Tracing an antibody Fv across an NlpC/P60 family protein

The surface covered by the binder was a patchwork of strands, loops and short helices, where hydrophobic side chains lay among polar and charged ones. It belonged to an NlpC/P60 family protein from an uncultured Megasphaera species. All structures here were modeled, so every effect on binding is a prediction rather than a measurement.

Target sequence: MIGEELIGTPYRRGGRDPRMGLDCYGLVVALYRLRGIRIADIAERLSGGEWQQVNSPAIYDLVLLGATHCGLYIPCGRLLHTTKETGAVLAPLTVYRPMISGYYHYMGGNND

Starting Fv: VH: EVQLVQSGAEVKKPGSSVKVSCKASGYTFTNDLLHWVRQAPGQSLEWIGYINTEYGISDYNQKFKNRATLTVDNPTNTAYMELSSLRSEDTAFYYCVNHNIFSHYWGQGTLVTVSS VL: DIQLTQSPSTLSASVGDRVTITCRASESIDEDIGEGLTWFQQKPGKAPKLLMYAADKLASGVPSRFSGSGSGTEFTLTISSLQPDDFATYYCQQLSLTSMSFGQGTKVEVK

Computed backbone of the complex, before any changes:
Amino acid sequence: MIGEELIGTPYRRGGRDPRMGLDCYGLVVALYRLRGIRIADIAERLSGGEWQQVNSPAIYDLVLLGATHCGLYIPCGRLLHTTKETGAVLAPLTVYRPMISGYYHYMGGNND
Amino acid sequence: EVQLVQSGAEVKKPGSSVKVSCKASGYTFTNDLLHWVRQAPGQSLEWIGYINTEYGISDYNQKFKNRATLTVDNPTNTAYMELSSLRSEDTAFYYCVNHNIFSHYWGQGTLVTVSS
Amino acid sequence: DIQLTQSPSTLSASVGDRVTITCRASESIDEDIGEGLTWFQQKPGKAPKLLMYAADKLASGVPSRFSGSGSGTEFTLTISSLQPDDFATYYCQQLSLTSMSFGQGTKVEVK
């Protein structure tokens, strides 16, 4: 799994630098950078321009929880996300199923 | 094009129930949180609750917890809000809302009038 | 939950005026879009229309005469030169994980 080294990174509201801490959007940006993919900050693009909603998540797809919280899908049914209490952690997605508000696949870079 | 299309206006008597529908067009509800919000004439917006459209699990503003019921019928891509034991102060426009960092869709609103 | 209080409740203004509306939160709001403050415009008989998100970012299609600012507990919406189309009611909103909070609204009406 790419991004395993991000586990345990402290939570930081607005954080975008793994050395200083990350919020949920910063975690997504940081993981995609480790994959060699430079994405626009999701928080700056409300509609998500380069993100397409999908019915089922693939590895590293974005999982939206509620209105604003997000994480990354990891097989088999796991969520990589960050919270104030835990920092970055890998958790069972089943715990969060009632709050799932969408799955999004990144289409930038190599789409089309 | 994505739309949330709600049922038409209703006139109800105190003590009865109303059920407002909200049909998604241009997308499927799967893995969505759909909120319900109301606005009494001349008043502010008031959050009623949400429903997870995949699992049918809902939660409510405490004010409405004993009177509101949110449901979804996935085959018809339609959500419902039922409000029971209606009172005159329940007269309002009722909206279904999909609002998150990727989605900004409000239904057109349904006027529910409660009068004796 | 965070409570939002707007001021003024009603504002009389003329076309061309600079209009400022404030929203105060009971607890600090993160400046980032994910938990940031949102502004809506609503005209009679219509659903609310998104104006601003993340306190200071303009929604698509919104004229540049609208601007937002603020952080923590105090936020403002400014219309630099009021136009006839801008007479409406304005709401601030905060999004939490699964719920929404709304200000009570500010009606901008013709003087």

Numbering runs sequentially along each chain, and binder residues are marked VH or VL. Each trial mutated the baseline, the best design up to that point.

Trial 1 combined VH N31T in CDR-H1 with VH I101N in CDR-H3. The starting Fv could not be placed reliably on the target, so neither old residue had known contacts. What the pair did to predicted binding was weaken it. The mutant's placement was also uncertain, leaving no structural explanation.

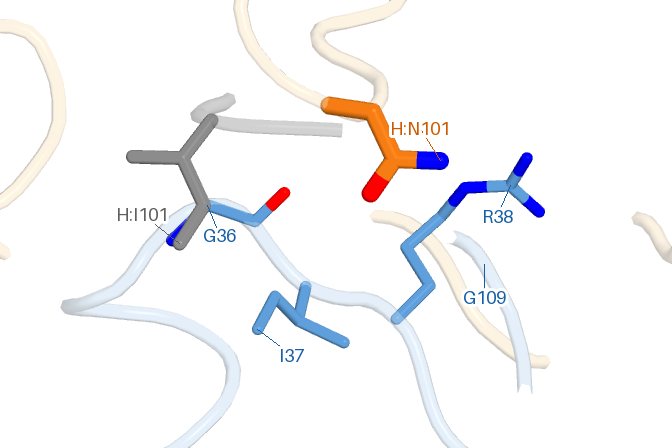
VH I101N near target I37 and R38, with the old binder laid onto the new pose, the old side chain gray, the new one orange and target residues blue. Dashes in these pictures mark polar contacts in a single prediction; only those that persist from model to model count as bonds in the text.

Trial 2 made VH Y50R in CDR-H2 and VH F102Y in CDR-H3, again at positions without known partners. The binder with these mutations was predicted to underperform the baseline. They added a charge and a hydroxyl, but with docking still unresolved, neither could be singled out.

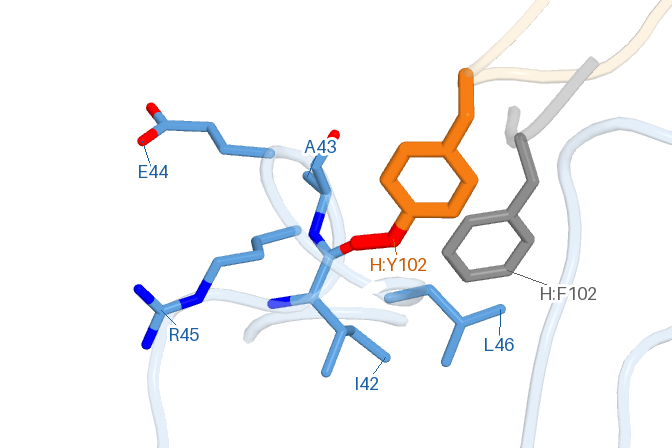
VH F102Y near target I42, E44 and L46, with the old binder laid onto the new pose.

Trial 3, VH N100F, exchanged a CDR-H3 amide of unknown contacts for an aromatic ring. It rendered the binder less potent in the prediction. No dependable pose emerged to show why.

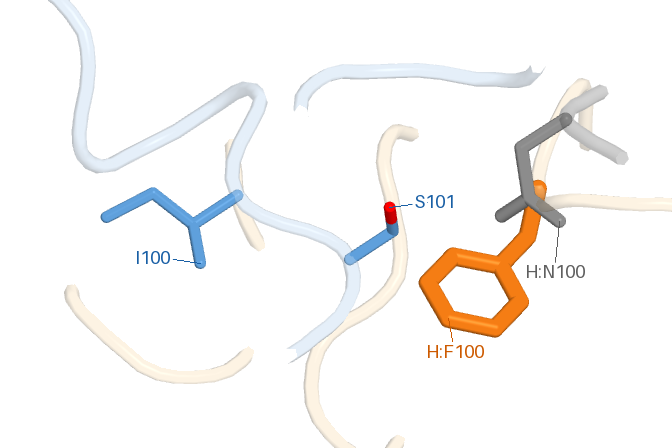
VH N100F near target I100 and S101, with the old binder laid onto the new pose.

Trial 4, VH D32S, replaced a CDR-H1 aspartate that likewise had no assigned partner. The predicted effect on binding was strongly favorable, and this became the baseline. The Fv now docked convincingly, although the serine only grazed target I100 and S101. The benefit probably came from removing the aspartate: burying an unpaired charge is costly, and a small neutral residue may have let the loop settle against the target.

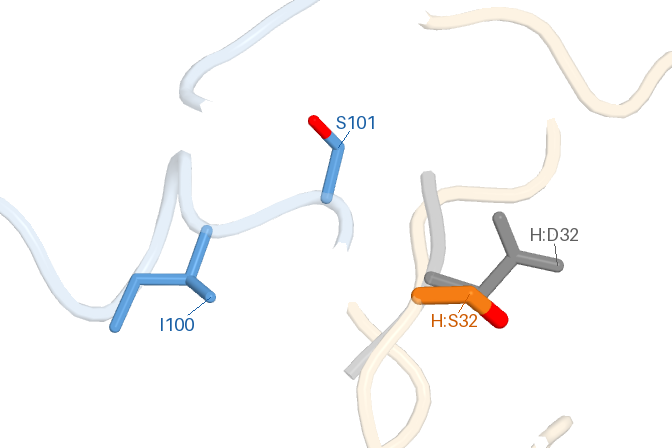
VH D32S with target I100 and S101.

Trial 5 paired VH T28L in CDR-H1 with VH I57Y in CDR-H2. The threonine had rested against target Q53 and N55, its backbone hydrogen-bonding to Q53, while the isoleucine lay on target P98. Predicted engagement improved, and both mutations were carried forward. The leucine kept those contacts and also reached target V54, and the tyrosine stayed on P98. Nearby, VH N31 gained contacts with target Q53 and N55 but lost a backbone bond to G102, and VH F102 left target S47. Broader hydrophobic coverage or a favorable ring-on-proline contact could have supplied the gain.

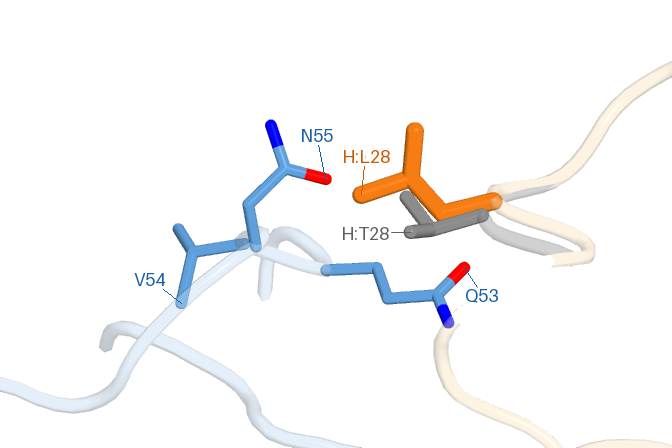
VH T28L with target Q53, V54 and N55.

Trial 6, VL G36A, added a methyl group to a CDR-L1 position with no consistent target contact. What it did to modeled binding was leave it about as it was, so the baseline stood. The alanine just brushed target T68. Contacts appeared elsewhere, including a hydrogen bond from VH N100 to target Y104, but apparently added little.

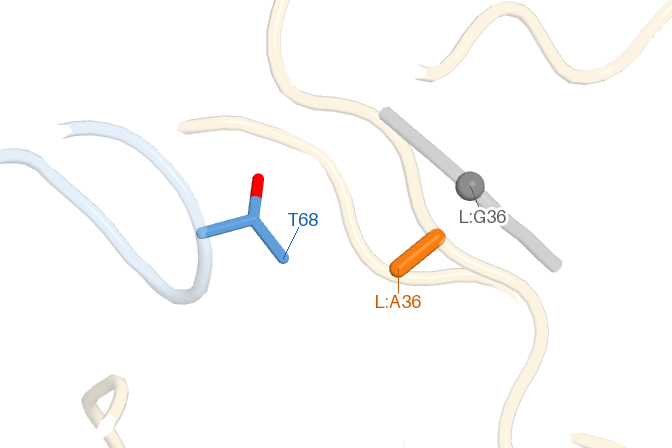
VL G36A with target T68.

Trial 7 introduced VH H99I in CDR-H3 and VL E35F in CDR-L1. The histidine had only skimmed target G66 and A67, and the glutamate target T68. The binder with this pair was predicted to outbind the baseline and replaced it. The isoleucine sat against target A67 and the phenylalanine against target L46. VH F102 regained target S47, and VL D30 formed a salt bridge with target R13, though VH I101 lost a backbone bond to A67. Trading loosely engaged polar groups for nonpolar packing plausibly helped, but neither mutation was tested alone.

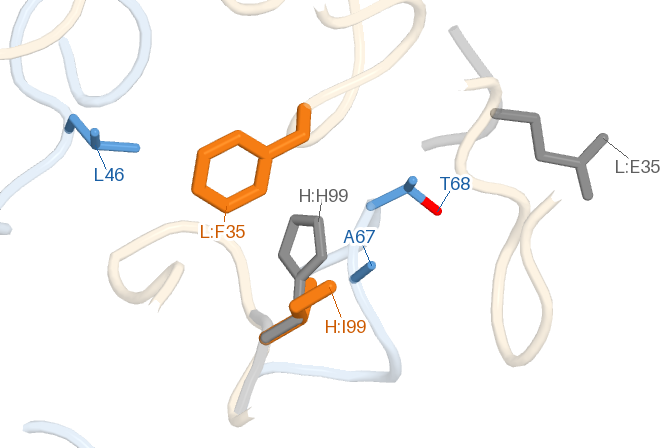
VH H99I and VL E35F with target L46, A67 and T68.

Trial 8 made VH I101W and, in CDR-L1, VL D30Q. The isoleucine had nestled among target Y25, L64, T68, H69 and C70, and the aspartate had paired with target R13. These mutations rendered the binder neither more nor less potent in the prediction and were not kept. The tryptophan retained Y25 and L64 and reached target I42 while losing the rest. The glutamine gave up the salt bridge and hydrogen-bonded to target K84. New contacts may simply have offset lost ones.

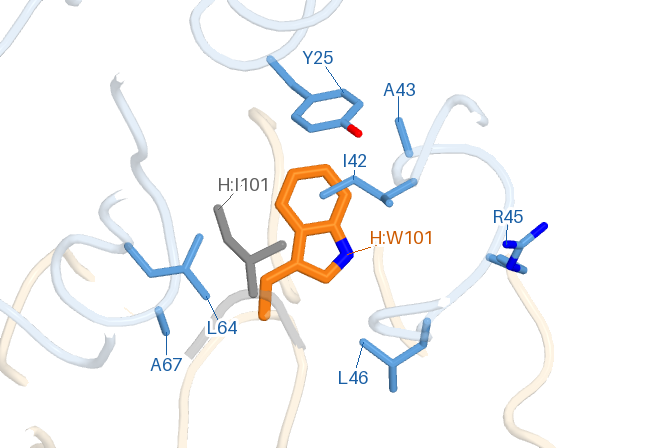
VH I101W with target Y25, I42, L46 and L64.

Trial 9 changed neighbors in CDR-L1, with VL I33V and VL G34Y. The isoleucine had contacted target C24 and T68, and the glycine backbone had hydrogen-bonded to target Y25 and the T68 backbone. The computed effect on binding was roughly neutral, leaving the baseline in place. The valine kept only a faint touch on T68, while the tyrosine lost the hydrogen bonds and leaned on target R13. This loop seemed able to exchange one foothold for another.

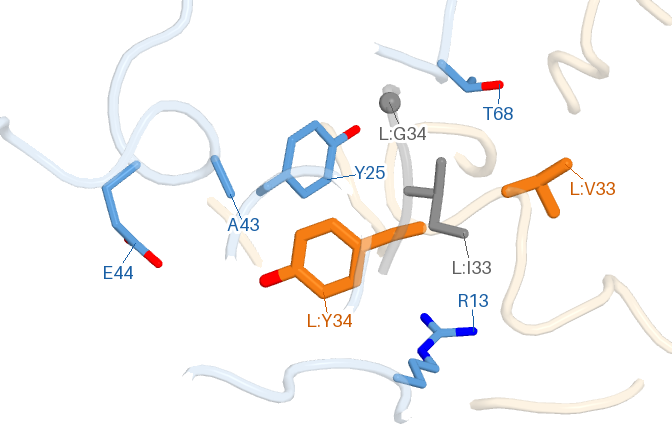
VL I33V and VL G34Y near target R13, Y25 and T68, with the old binder laid onto the new pose.

Trial 10 combined VH S32F and VH L33V in CDR-H1. The serine had lightly met target I100 and S101, while the leucine lay against both of these plus target G66 and M99. Predicted engagement fell far below the baseline, and the pair was discarded. The Fv no longer had a reliable pose. Given the earlier result with aspartate, VH position 32 may have needed to be small as well as neutral, although shortening the well-packed leucine could also have been responsible.

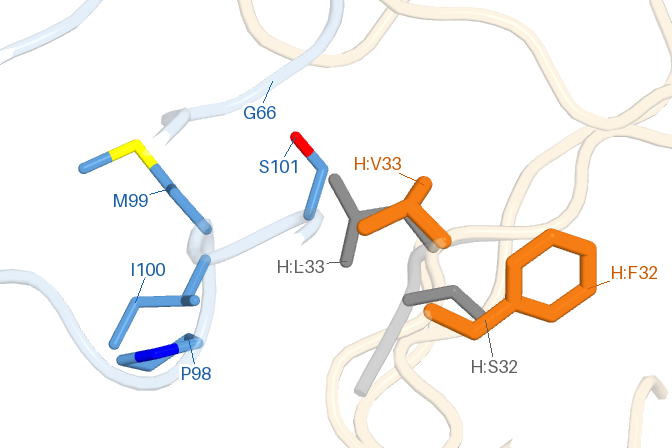
VH S32F and VH L33V with target G66, M99, I100 and S101.

Trial 11, VL S96D, put a charge on a CDR-L3 position that had made glancing contact with target A67 and T68. What it did to predicted binding was leave it essentially unchanged, and it was not adopted. The aspartate still grazed A67. Some CDR-L1 contacts lapsed, including VL F35 with target L46, while VH I101 recovered its backbone bond to A67. The side chain was probably too peripheral to matter much.

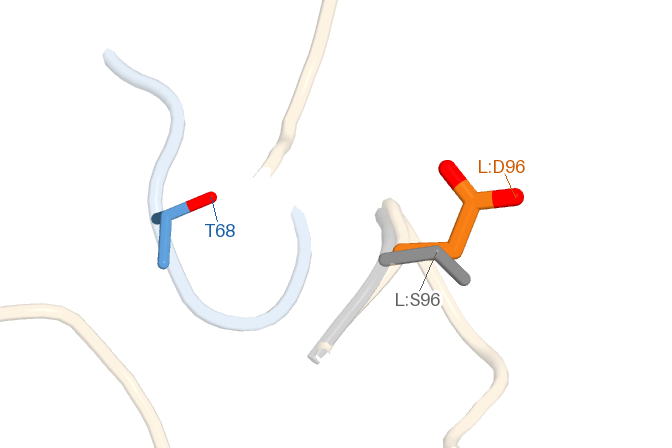
VL S96D with target T68.

Trial 12, VH N31Q, lengthened a side chain by one methylene. The asparagine had lain against target N55 and Y103 and hydrogen-bonded to the N55 backbone, while its own backbone bonded to target Q53 and G102. The binder with glutamine was predicted to underperform the baseline and was set aside. It lost the G102 bond and the packing against N55, and VH I101 parted from target H69. The longer, more flexible amide probably fitted this spot less snugly.

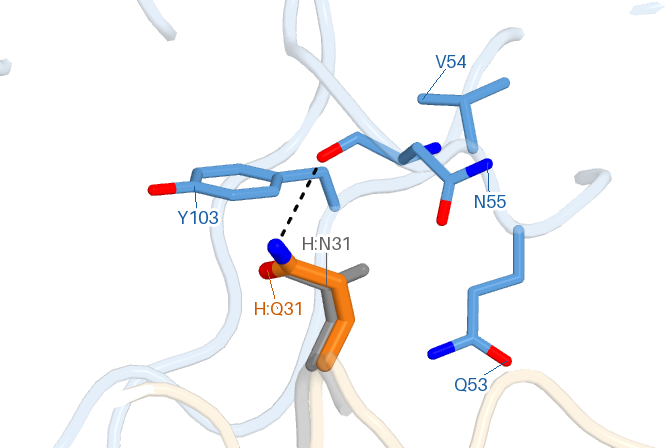
VH N31Q with target Q53, V54, N55 and Y103.

Trial 13 made VH L28I and VL S96R. The leucine had covered target Q53, V54 and N55, and the serine had skimmed target A67 and T68. The pair rendered the binder no more or less potent in the prediction, so the baseline remained. Both new residues kept their predecessors' contacts, with small shifts elsewhere. Either aliphatic isomer apparently served at VH position 28, and VL position 96 had now tolerated both signs of charge.

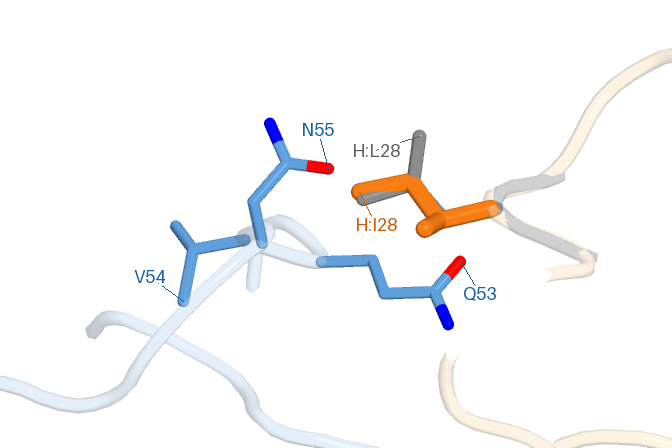
VH L28I with target Q53, V54 and N55.

Trial 14 paired VH Y55F in CDR-H2 with VH I99P in CDR-H3. The tyrosine had rested on target R97 and the isoleucine on target A67. The predicted effect on binding was strongly detrimental, and neither mutation was kept. Both replacements held the same partners, so their own contacts did not explain the drop. However, VH I101 shifted from target H69 and C70 toward L46, and VH F102 lost target S47. Proline restricts the backbone and may have distorted CDR-H3, though the missing tyrosine hydroxyl could not be ruled out.

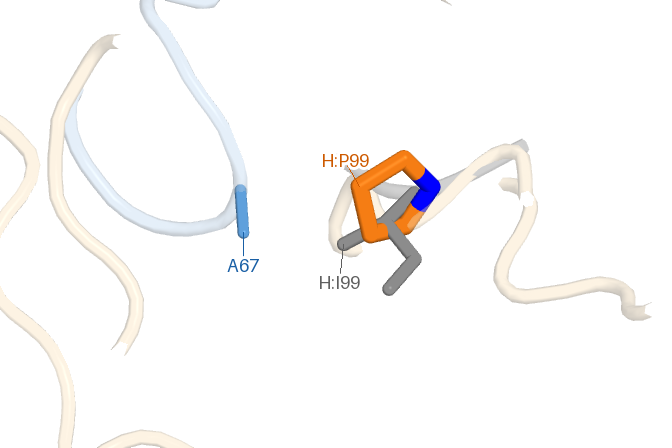
VH I99P with target A67.

Trial 15 combined VH N31H with the framework mutation VL Y53N. The asparagine had engaged target Q53, N55, G102 and Y103, and the tyrosine target L46. Predicted engagement was comparable to the baseline, which stayed. The new VL asparagine still touched L46. The histidine lost G102 and Y103 but kept its other contacts and gained another hydrogen bond to N55. Since glutamine had also lost G102, close contact with N55 may have been what distinguished the tolerated residues.

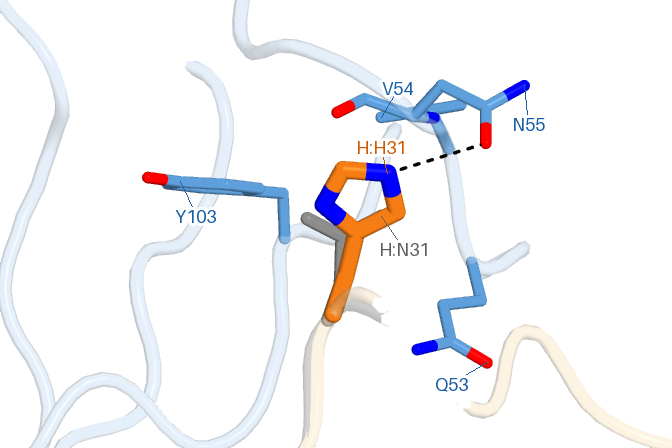
VH N31H with target Q53, V54, N55 and Y103.

The best design overall came from trial 7, carrying VH T28L, D32S, I57Y and H99I with VL E35F. It had a confidently modeled interface and was predicted to bind far better than the start.

Final Fv: VH: EVQLVQSGAEVKKPGSSVKVSCKASGYLFTNSLLHWVRQAPGQSLEWIGYINTEYGYSDYNQKFKNRATLTVDNPTNTAYMELSSLRSEDTAFYYCVNINIFSHYWGQGTLVTVSS VL: DIQLTQSPSTLSASVGDRVTITCRASESIDEDIGFGLTWFQQKPGKAPKLLMYAADKLASGVPSRFSGSGSGTEFTLTISSLQPDDFATYYCQQLSLTSMSFGQGTKVEVK

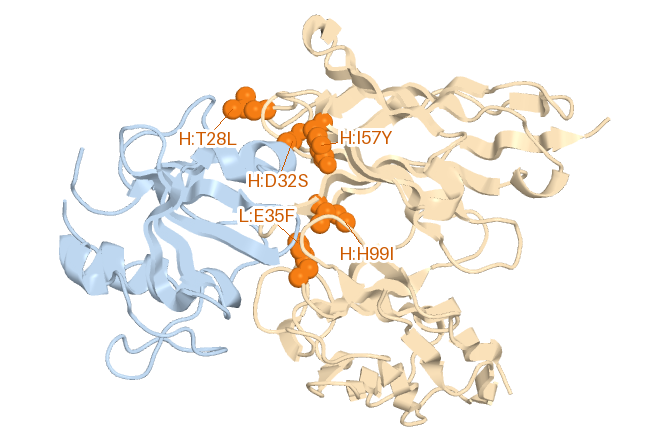
The whole final complex, with the target pale blue, the binder pale orange and side chains that differ from the start as orange spheres.

For this target, the predictions favored a hydrophobic CDR-H3 at the heart of the interface: VH I99 on target A67, VH I101 among target Y25, L64 and C70, and VH F102 among target I42, W51, L62 and Y104. Between them, VH N100 supplied a hydrogen bond to the target S101 backbone. In CDR-H1, they favored an aliphatic residue at 28, asparagine or possibly histidine at 31 against target N55, and a small neutral residue at 32, the clearest single lesson, beside VH L33. CDR-H2 offered tyrosines to target R97 and P98, while VH Y50 and N52 bonded to the neighboring target backbone.

The light chain appeared more forgiving, particularly at VL 96. The favored design placed VL F35 on target L46, VL L97 on target L65 and M99, and acidic VL D30 and E31 by target R13. The predictions argued against aspartate at VH 32, glutamine at VH 31 and, in the unplaced starting Fv, phenylalanine at VH 100. Bulk at VH 32 and proline at VH 99 also looked worth avoiding, though each was tested only alongside another mutation.